Substitutions in a nanobody against ribosomal protein uL22

The target is the bacterial large ribosomal subunit protein uL22: MSEKVRALHKNSNISPQKAGLMADAIRGLNVDRAIAVLALSPTKSARLYEKVLKSAIANAEQNHGLDVDALFVSEAKADAGMTLKRFRPKGMGRMRKRFHRHSHLTVSVSERG

The starting nanobody, numbered sequentially along its chain, is: QVQLQESGGGLVQPGGSLRLSCAASGFLLELHRMNWVRQAPGEGREWVSSITAIDGTTYYADSVKGRFTIARDNVKNTLYLLMDSLKSDDTAVYYCARSTLRSGFNIELYSSWGQGTQVTVSS

Predicted structure:
Amino acid sequence: MSEKVRALHKNSNISPQKAGLMADAIRGLNVDRAIAVLALSPTKSARLYEKVLKSAIANAEQNHGLDVDALFVSEAKADAGMTLKRFRPKGMGRMRKRFHRHSHLTVSVSERG
Amino acid sequence: QVQLQESGGGLVQPGGSLRLSCAASGFLLELHRMNWVRQAPGEGREWVSSITAIDGTTYYADSVKGRFTIARDNVKNTLYLLMDSLKSDDTAVYYCARSTLRSGFNIELYSSWGQGTQVTVSS
């Protein structure tokens, strides 16, 4: 019955752990409330999820004809993406490995009831 | 609760300019298709301009193309209509209205309306 409209942003430059916290904060919220939560948060993950959520909302209205007032975040998750190795001077002439983790960010919206 | 409040109307000479504002509360303008509609004395309502949700694609009635500009400010949650090169035919009450994509340009299906602001163009 309820149609689920998904947006996915692969390999976003954010760790899955940080992204997962933001996903938890918006899951289940009406889209108006979710946008407000994201707008108030100063984090990089909030900016990334705002983009993904808006993409899902636009798709829901434009391609599926869904009522934006009835939309809620039916799915929000972050999955591990690629990891890049970086080397960073630590002082005393030594190099230190750094890992740049990426996440696949998923947001789906659905009409309530 | 959803509310729309227009302002910025007034009396202006032909060839003049006005900027109309529509302050929205109770919802985020960016997430909805927003429209300007006008009603001249003794006439039916006429669609003037629209801006789509999110990507902000704009549409204009042929009668106002090149003279009017629809815009929105997502921070202030306010819709604008910038009117240039005004003519006596532009005299009307101007309304902002919220719609869905399915409504298209069919103003009878628009869901929320402001109270309107009077624009009068006379010499």

All structures and outcomes here are computed predictions, untested by experiment.

1. Q: What is the effect of the binder substitutions E30L and R102K on binding? A: Unfavourable: predicted binding suffers. In the parent, the best design so far, E30 in CDR1 forms a salt bridge with target K54, and R102 in CDR3 hydrogen-bonds to the backbone of target G65. Leucine cannot pair with a charge and lysine offers less hydrogen bonding than arginine, so either could matter, but the variant has no reliable pose to inspect. The starting design remains the parent.

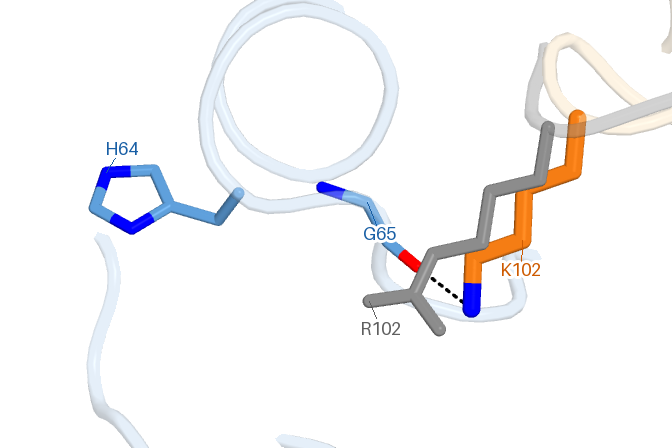
R102K near target H64 and G65, with the old side chain gray, the new one orange and target residues blue. Only one of the repeated predictions is pictured each time, with dashes for its possible hydrogen bonds; only those that persist from model to model count as bonds in the text.

2. Q: Would L28F and R102S make the nanobody bind any differently from the parent? A: Yes, more weakly, by prediction. The parent's L28, in CDR1, rests against D32 and I35 on a target helix. The variant cannot be placed with confidence. Like step 1, it replaces R102, which suggests that this arginine helps, although the bulkier phenylalanine may also cost something. Neither substitution is kept.

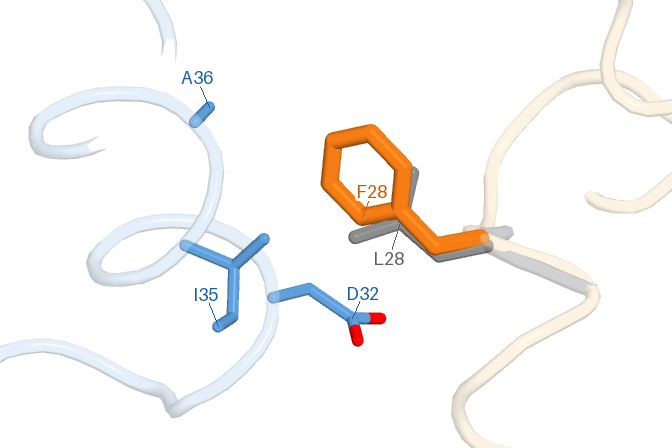
L28F beside target D32, I35 and A36.

3. Q: How do H32R, G104M and S111K affect the thermodynamic favourability of binding? A: It is predicted to rise sharply. In CDR1, R32 keeps the histidine's contact with target V68 and adds salt bridges to target D32 and D69. In CDR3, K111 pairs with target D67 and D69, where serine made no lasting contact, while position 104 stays uninvolved. Elsewhere, binder L28 gains a backbone hydrogen bond to target D32, binder L31 reaches target I57, and binder R33 pairs with target E61. Positive charge meeting an acidic patch probably explains the gain, though no substitution is tested alone. This variant becomes the parent.

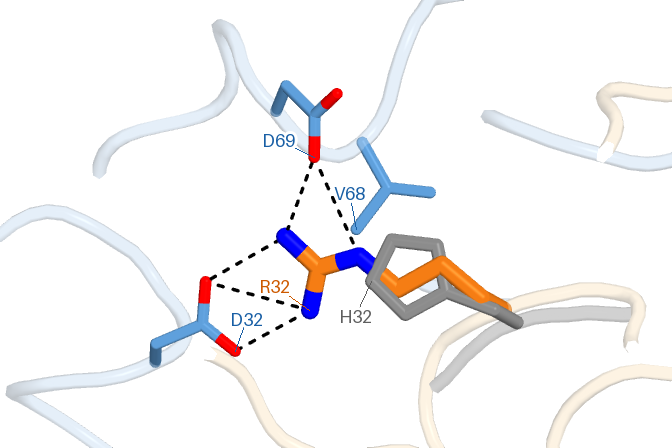
H32R with target D32, V68 and D69.

4. Q: After R33Y, T100R and L101P, does the nanobody bind more or less avidly? A: More avidly, the prediction suggests. In CDR3, T100 only grazed the target, whereas R100 hydrogen-bonds to the backbone of target G65, a role binder R102 gives up, and lies against target D67. Binder Y33 in CDR1 and P101 both touch target E61, but the salt bridge and backbone hydrogen bond of their predecessors are gone. With gains and losses mixed, the contacts do not clearly explain the improvement. All three substitutions carry forward.

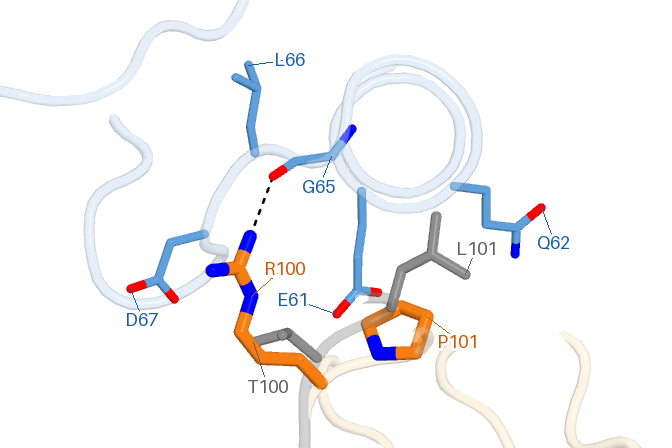
T100R and L101P with target E61, Q62, G65 and D67.

5. Q: Does binding go down after R32V, R98Y and P101D? A: Yes, predicted binding falls steeply, and no dependable pose emerges. The parent's R32 and, in CDR3, R98 both pair with target D69, which neutral valine and tyrosine cannot do. Aspartate at binder position 101 would also sit near target E61. A poorer charge match is the likely cause, and the parent stands.

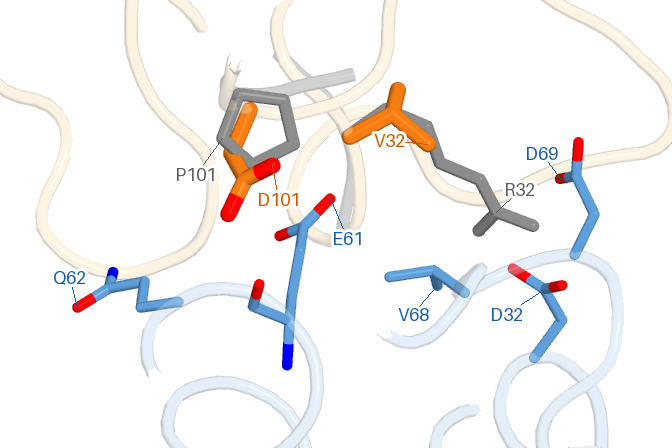
R32V and P101D, laid onto the parent's pose, with target D32, E61, Q62 and D69.

6. Q: How would you characterise the effect of F27H, L28R and I54D? A: Unfavourable: modelled binding weakens. In CDR1, H27 picks up target D69 and R28 retains the leucine's contacts. In CDR2, however, I54 lay against target K54, I57 and A58, and aspartate trades that packing for a hydrogen bond to target Q62. Binder E30 also comes close to the like-charged target E50. Lost hydrophobic contact and added repulsion plausibly outweigh the gains, and the variant is dropped.

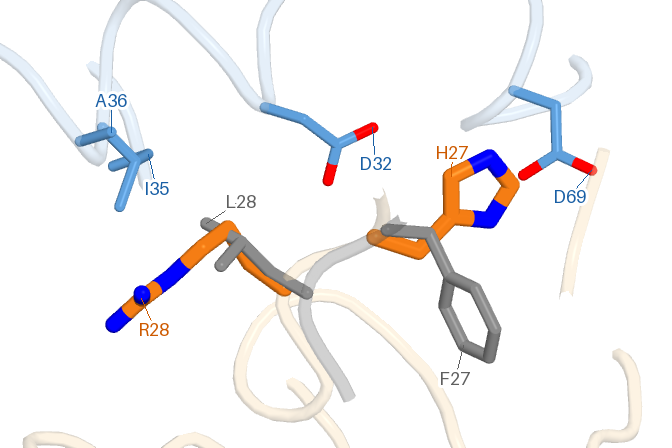
L28R and F27H with target D32, I35, A36 and D69.

7. Q: Would L28M and R32L change how the nanobody binds? A: Yes, it is expected to bind far more weakly. Its placement is uncertain, so only the parent's contacts offer guidance. Methionine preserves the hydrophobic character of binder L28, but leucine cannot reproduce the salt bridges from R32 to target D32 and D69, making it the likelier culprit. The parent is retained.

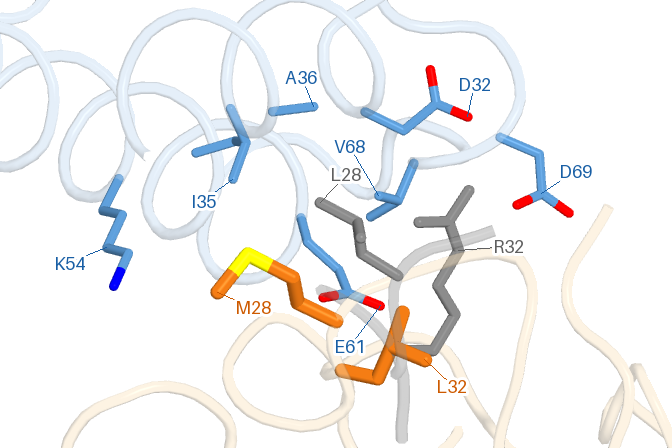
L28M and R32L with target D32, I35, V68 and D69.

8. Q: What happens to the favourability of binding with L28V, R32T and A53V? A: It drops greatly in the prediction, which gives no trustworthy pose. Valine shortens the binder side chain facing target I35 and enlarges the CDR2 residue that only brushed target E61. Threonine, though polar, lacks the reach and charge of R32, which may again be the main loss. Nothing carries forward.

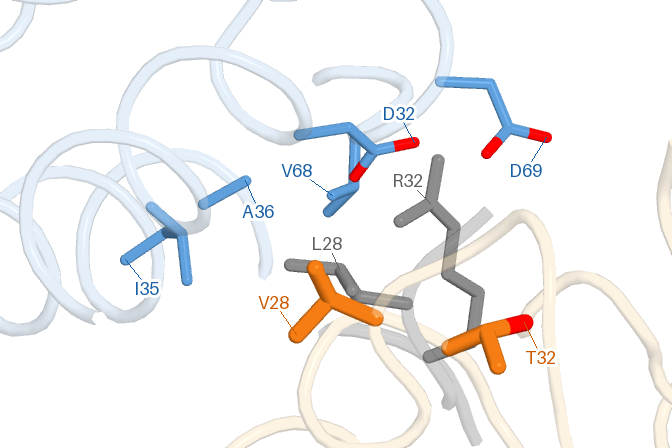
L28V and R32T with target D32, I35, V68 and D69.

9. Q: With R32Y, Y33W and R100T, is binding more or less avid? A: Much less avid, as computed. The new contacts cannot be read with confidence. The substitutions remove the binder arginines facing target D32, D69 and G65, and enlarge the ring beside target E61. Tyrosine is large and can hydrogen-bond, so those properties may not suffice at binder position 32, although the other changes cloud that inference. The parent stays.

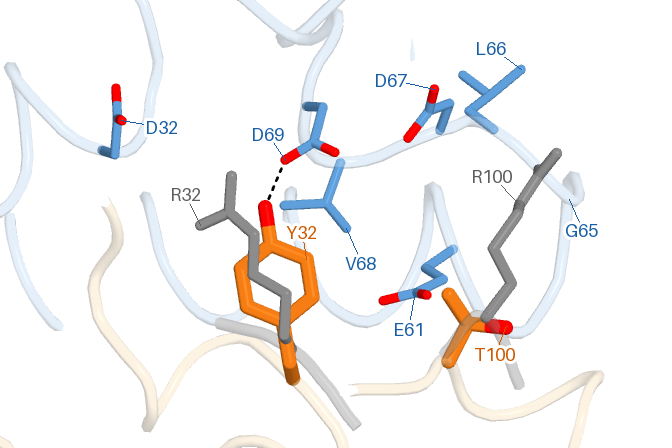
R32Y and R100T with target D32, G65, D67 and D69.

10. Q: Do L31V, Y33W and R100K lower binding? A: Yes, predicted binding is far lower. In CDR1, L31 nestled against target V31, D32 and I57, while the shorter valine touches target I57 and V68. Binder W33 scarcely meets target E61, K100 holds no stable contact despite its charge, and I54 loses target I57. The interface seems to loosen in several places at once, and the variant is set aside.

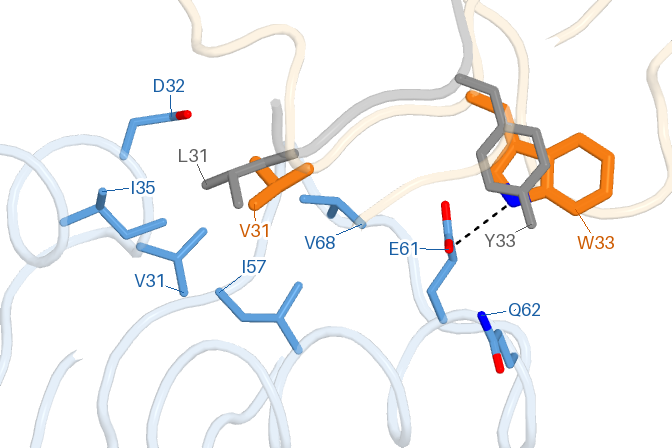
L31V and Y33W with target V31, D32, I57, E61 and V68.

11. Q: What effect do L28Y, R100H and P101Q have on binding? A: An unfavourable one: computed binding suffers. Binder Y28 keeps its backbone hydrogen bond but shifts its packing from target D32 and I35 to I35 and A36. Binder H100 still touches target D67 but loses the hydrogen bond to G65. Binder Q101 gains a backbone hydrogen bond to target E61 and contact with Q62, apparently too little to compensate. The parent is unchanged.

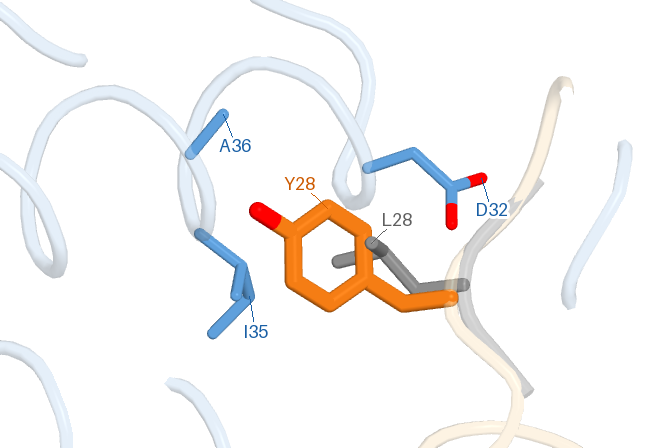
L28Y beside target D32, I35 and A36.

12. Q: Would a variant with R32H, R100T and P101G bind differently from the parent? A: Yes, more weakly, as modelled. Binder H32 touches target V68 without the arginine's salt bridges, and nearby L28 loses its backbone hydrogen bond to target D32. In CDR3, T100 lets go of target G65 and D67, although G101 gains a backbone hydrogen bond to target E61 and R102 settles against target G65. The lost charge pairing is a likely cause. These substitutions are discarded.

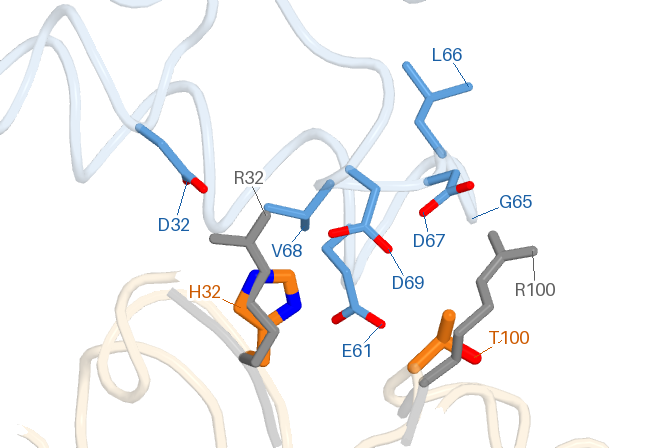
R32H and R100T with target D32, E61, G65, D67 and D69.

13. Q: How does the favourability of binding respond to R32H, Y33R and R100T? A: It is predicted to fall a long way. The salt bridges of binder R32 and the hydrogen bond of R100 again vanish, and L31 slips from target V31 and I57 toward I35. The new R33 hardly reaches target E61, so an arginine one position along the binder does not appear to replace R32. The parent holds.

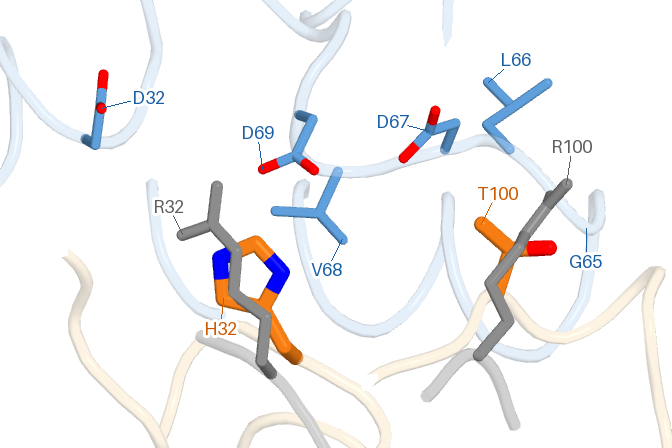
R32H and R100T with target D32, G65, D67, V68 and D69.

14. Q: After Y33N and I54W, does the nanobody hold the target more or less avidly? A: Less avidly, according to the prediction. Binder N33 loses the tyrosine's contact with target E61. Binder W54 meets the same target residues as isoleucine, K54, I57 and A58, but binder L31 leaves target V31, D32 and I57 for V68. The large ring may disturb the leucine on the surface they share. Neither substitution is kept.

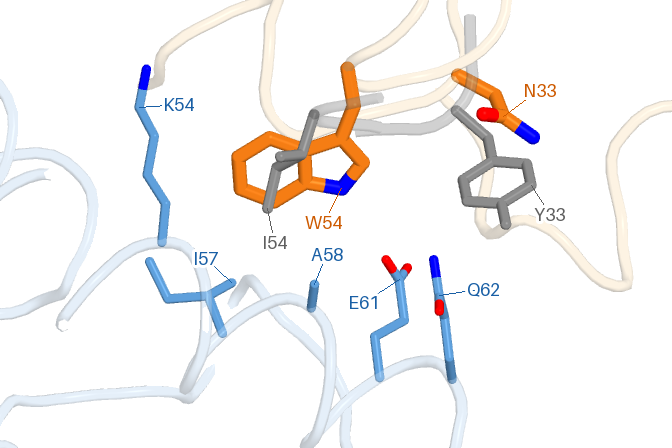
I54W and Y33N with target K54, I57, A58 and E61.

15. Q: Does binding go down after Y33A and P101L? A: No, predicted binding goes up instead. Binder A33 gives up contact with target E61, but L101 touches both target E61 and Q62 and forms a backbone hydrogen bond to E61. Leucine has the backbone NH that proline lacks and a longer reach, which may suit this end of the target helix. Binder R102 also regains contact with target G65. The pair carries forward as the new parent, with their separate contributions unresolved.

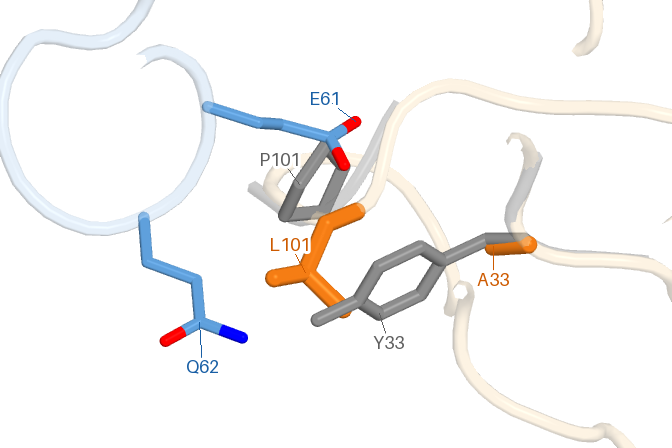
P101L and Y33A with target E61 and Q62.

16. Q: What is the effect of L29I, D55E and R100T on binding? A: Neutral: predicted binding is about the same. Binder positions 29 in CDR1 and 55 in CDR2 make no persistent contact before or after. Binder T100 loses the arginine's hold on target G65 and D67, so that hold appears dispensable in this parent. The variant is not adopted.

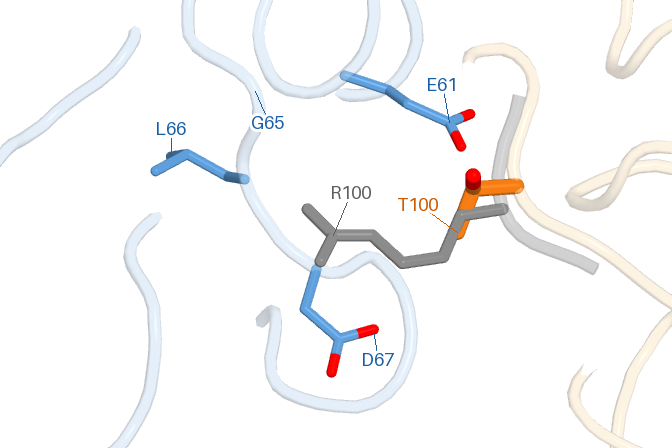
R100T with target E61, G65, L66 and D67.

17. Q: Would L31F, I54W and K111N alter binding relative to the parent? A: Yes, it is predicted to be far weaker. Binder F31 keeps target I57 but exchanges target V31 and D32 for I35 and K54. Binder W54 leaves target K54 and hydrogen-bonds to target E61, while binder L101 loses its own bond to E61. Binder N111 replaces the lysine's salt bridges with a hydrogen bond to target D69. Larger rings on neighbouring surfaces may distort the fit, and a new salt bridge from binder R100 to target D67 does not rescue it. The parent stays.

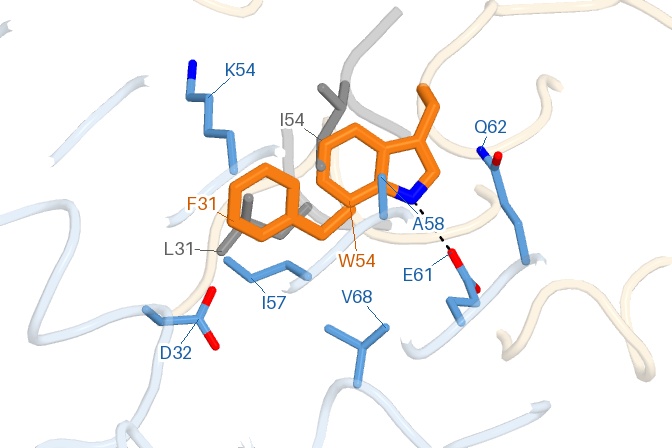
L31F and I54W with target D32, K54, I57, A58 and E61.

18. Q: How do L28T and K111D affect the favourability of binding? A: It is essentially unaffected in the prediction. Binder T28 keeps the backbone hydrogen bond to target D32 and swaps the leucine's packing for a side-chain hydrogen bond to that residue. Binder D111 loses the salt bridges to target D67 and D69. Either they contribute little or threonine offsets their loss, and the contacts cannot say which. The parent is retained.

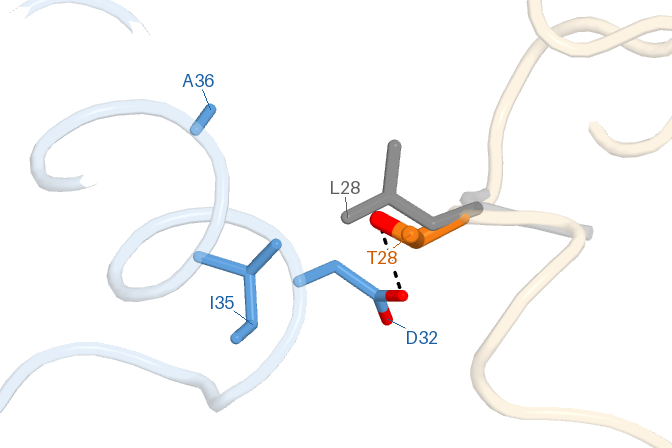
L28T beside target D32, I35 and A36.

The best design overall is the variant from step 15, which differs from the start by H32R, R33A, T100R, G104M and S111K and is predicted, in a confident pose, to bind far better: QVQLQESGGGLVQPGGSLRLSCAASGFLLELRAMNWVRQAPGEGREWVSSITAIDGTTYYADSVKGRFTIARDNVKNTLYLLMDSLKSDDTAVYYCARSRLRSMFNIELYKSWGQGTQVTVSS

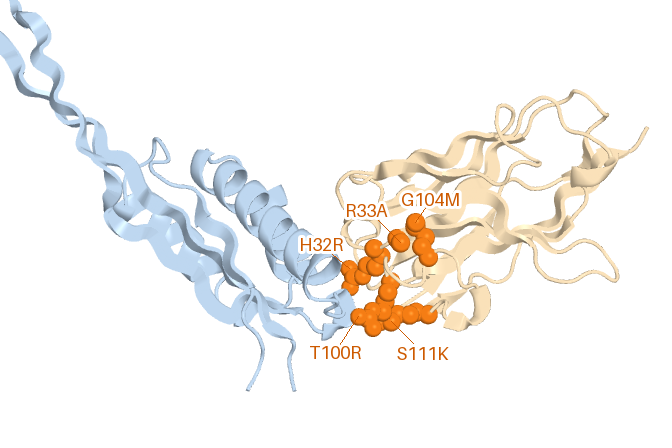
The whole final complex, with the target pale blue, the binder pale orange and side chains that differ from the start as orange spheres.

The predictions favour a binder that brings positive charge to target D32, D67 and D69. Arginine at binder position 32 has the strongest support, since every variant replacing it fares worse, though always alongside other substitutions. Binder R98 also pairs with target D69. Binder R100 and K111 reach the same region, but each can be lost in at least one combination without evident cost.

Along the target helices, the predictions favour medium-sized aliphatic side chains: binder L31 against target V31, D32 and I57, binder I54 against target K54, I57 and A58, and binder L101 against target E61 and Q62, with its backbone free to hydrogen-bond. The best design also keeps binder E30 paired with target K54, and binder R102 against target G65, bonded to the backbone of target Q62. Binder position 28 accommodates leucine or, apparently, threonine, and position 33 can be as small as alanine. The changes to avoid, as far as combined substitutions can show, are removing R32, resizing L31, and putting aspartate or tryptophan in place of I54.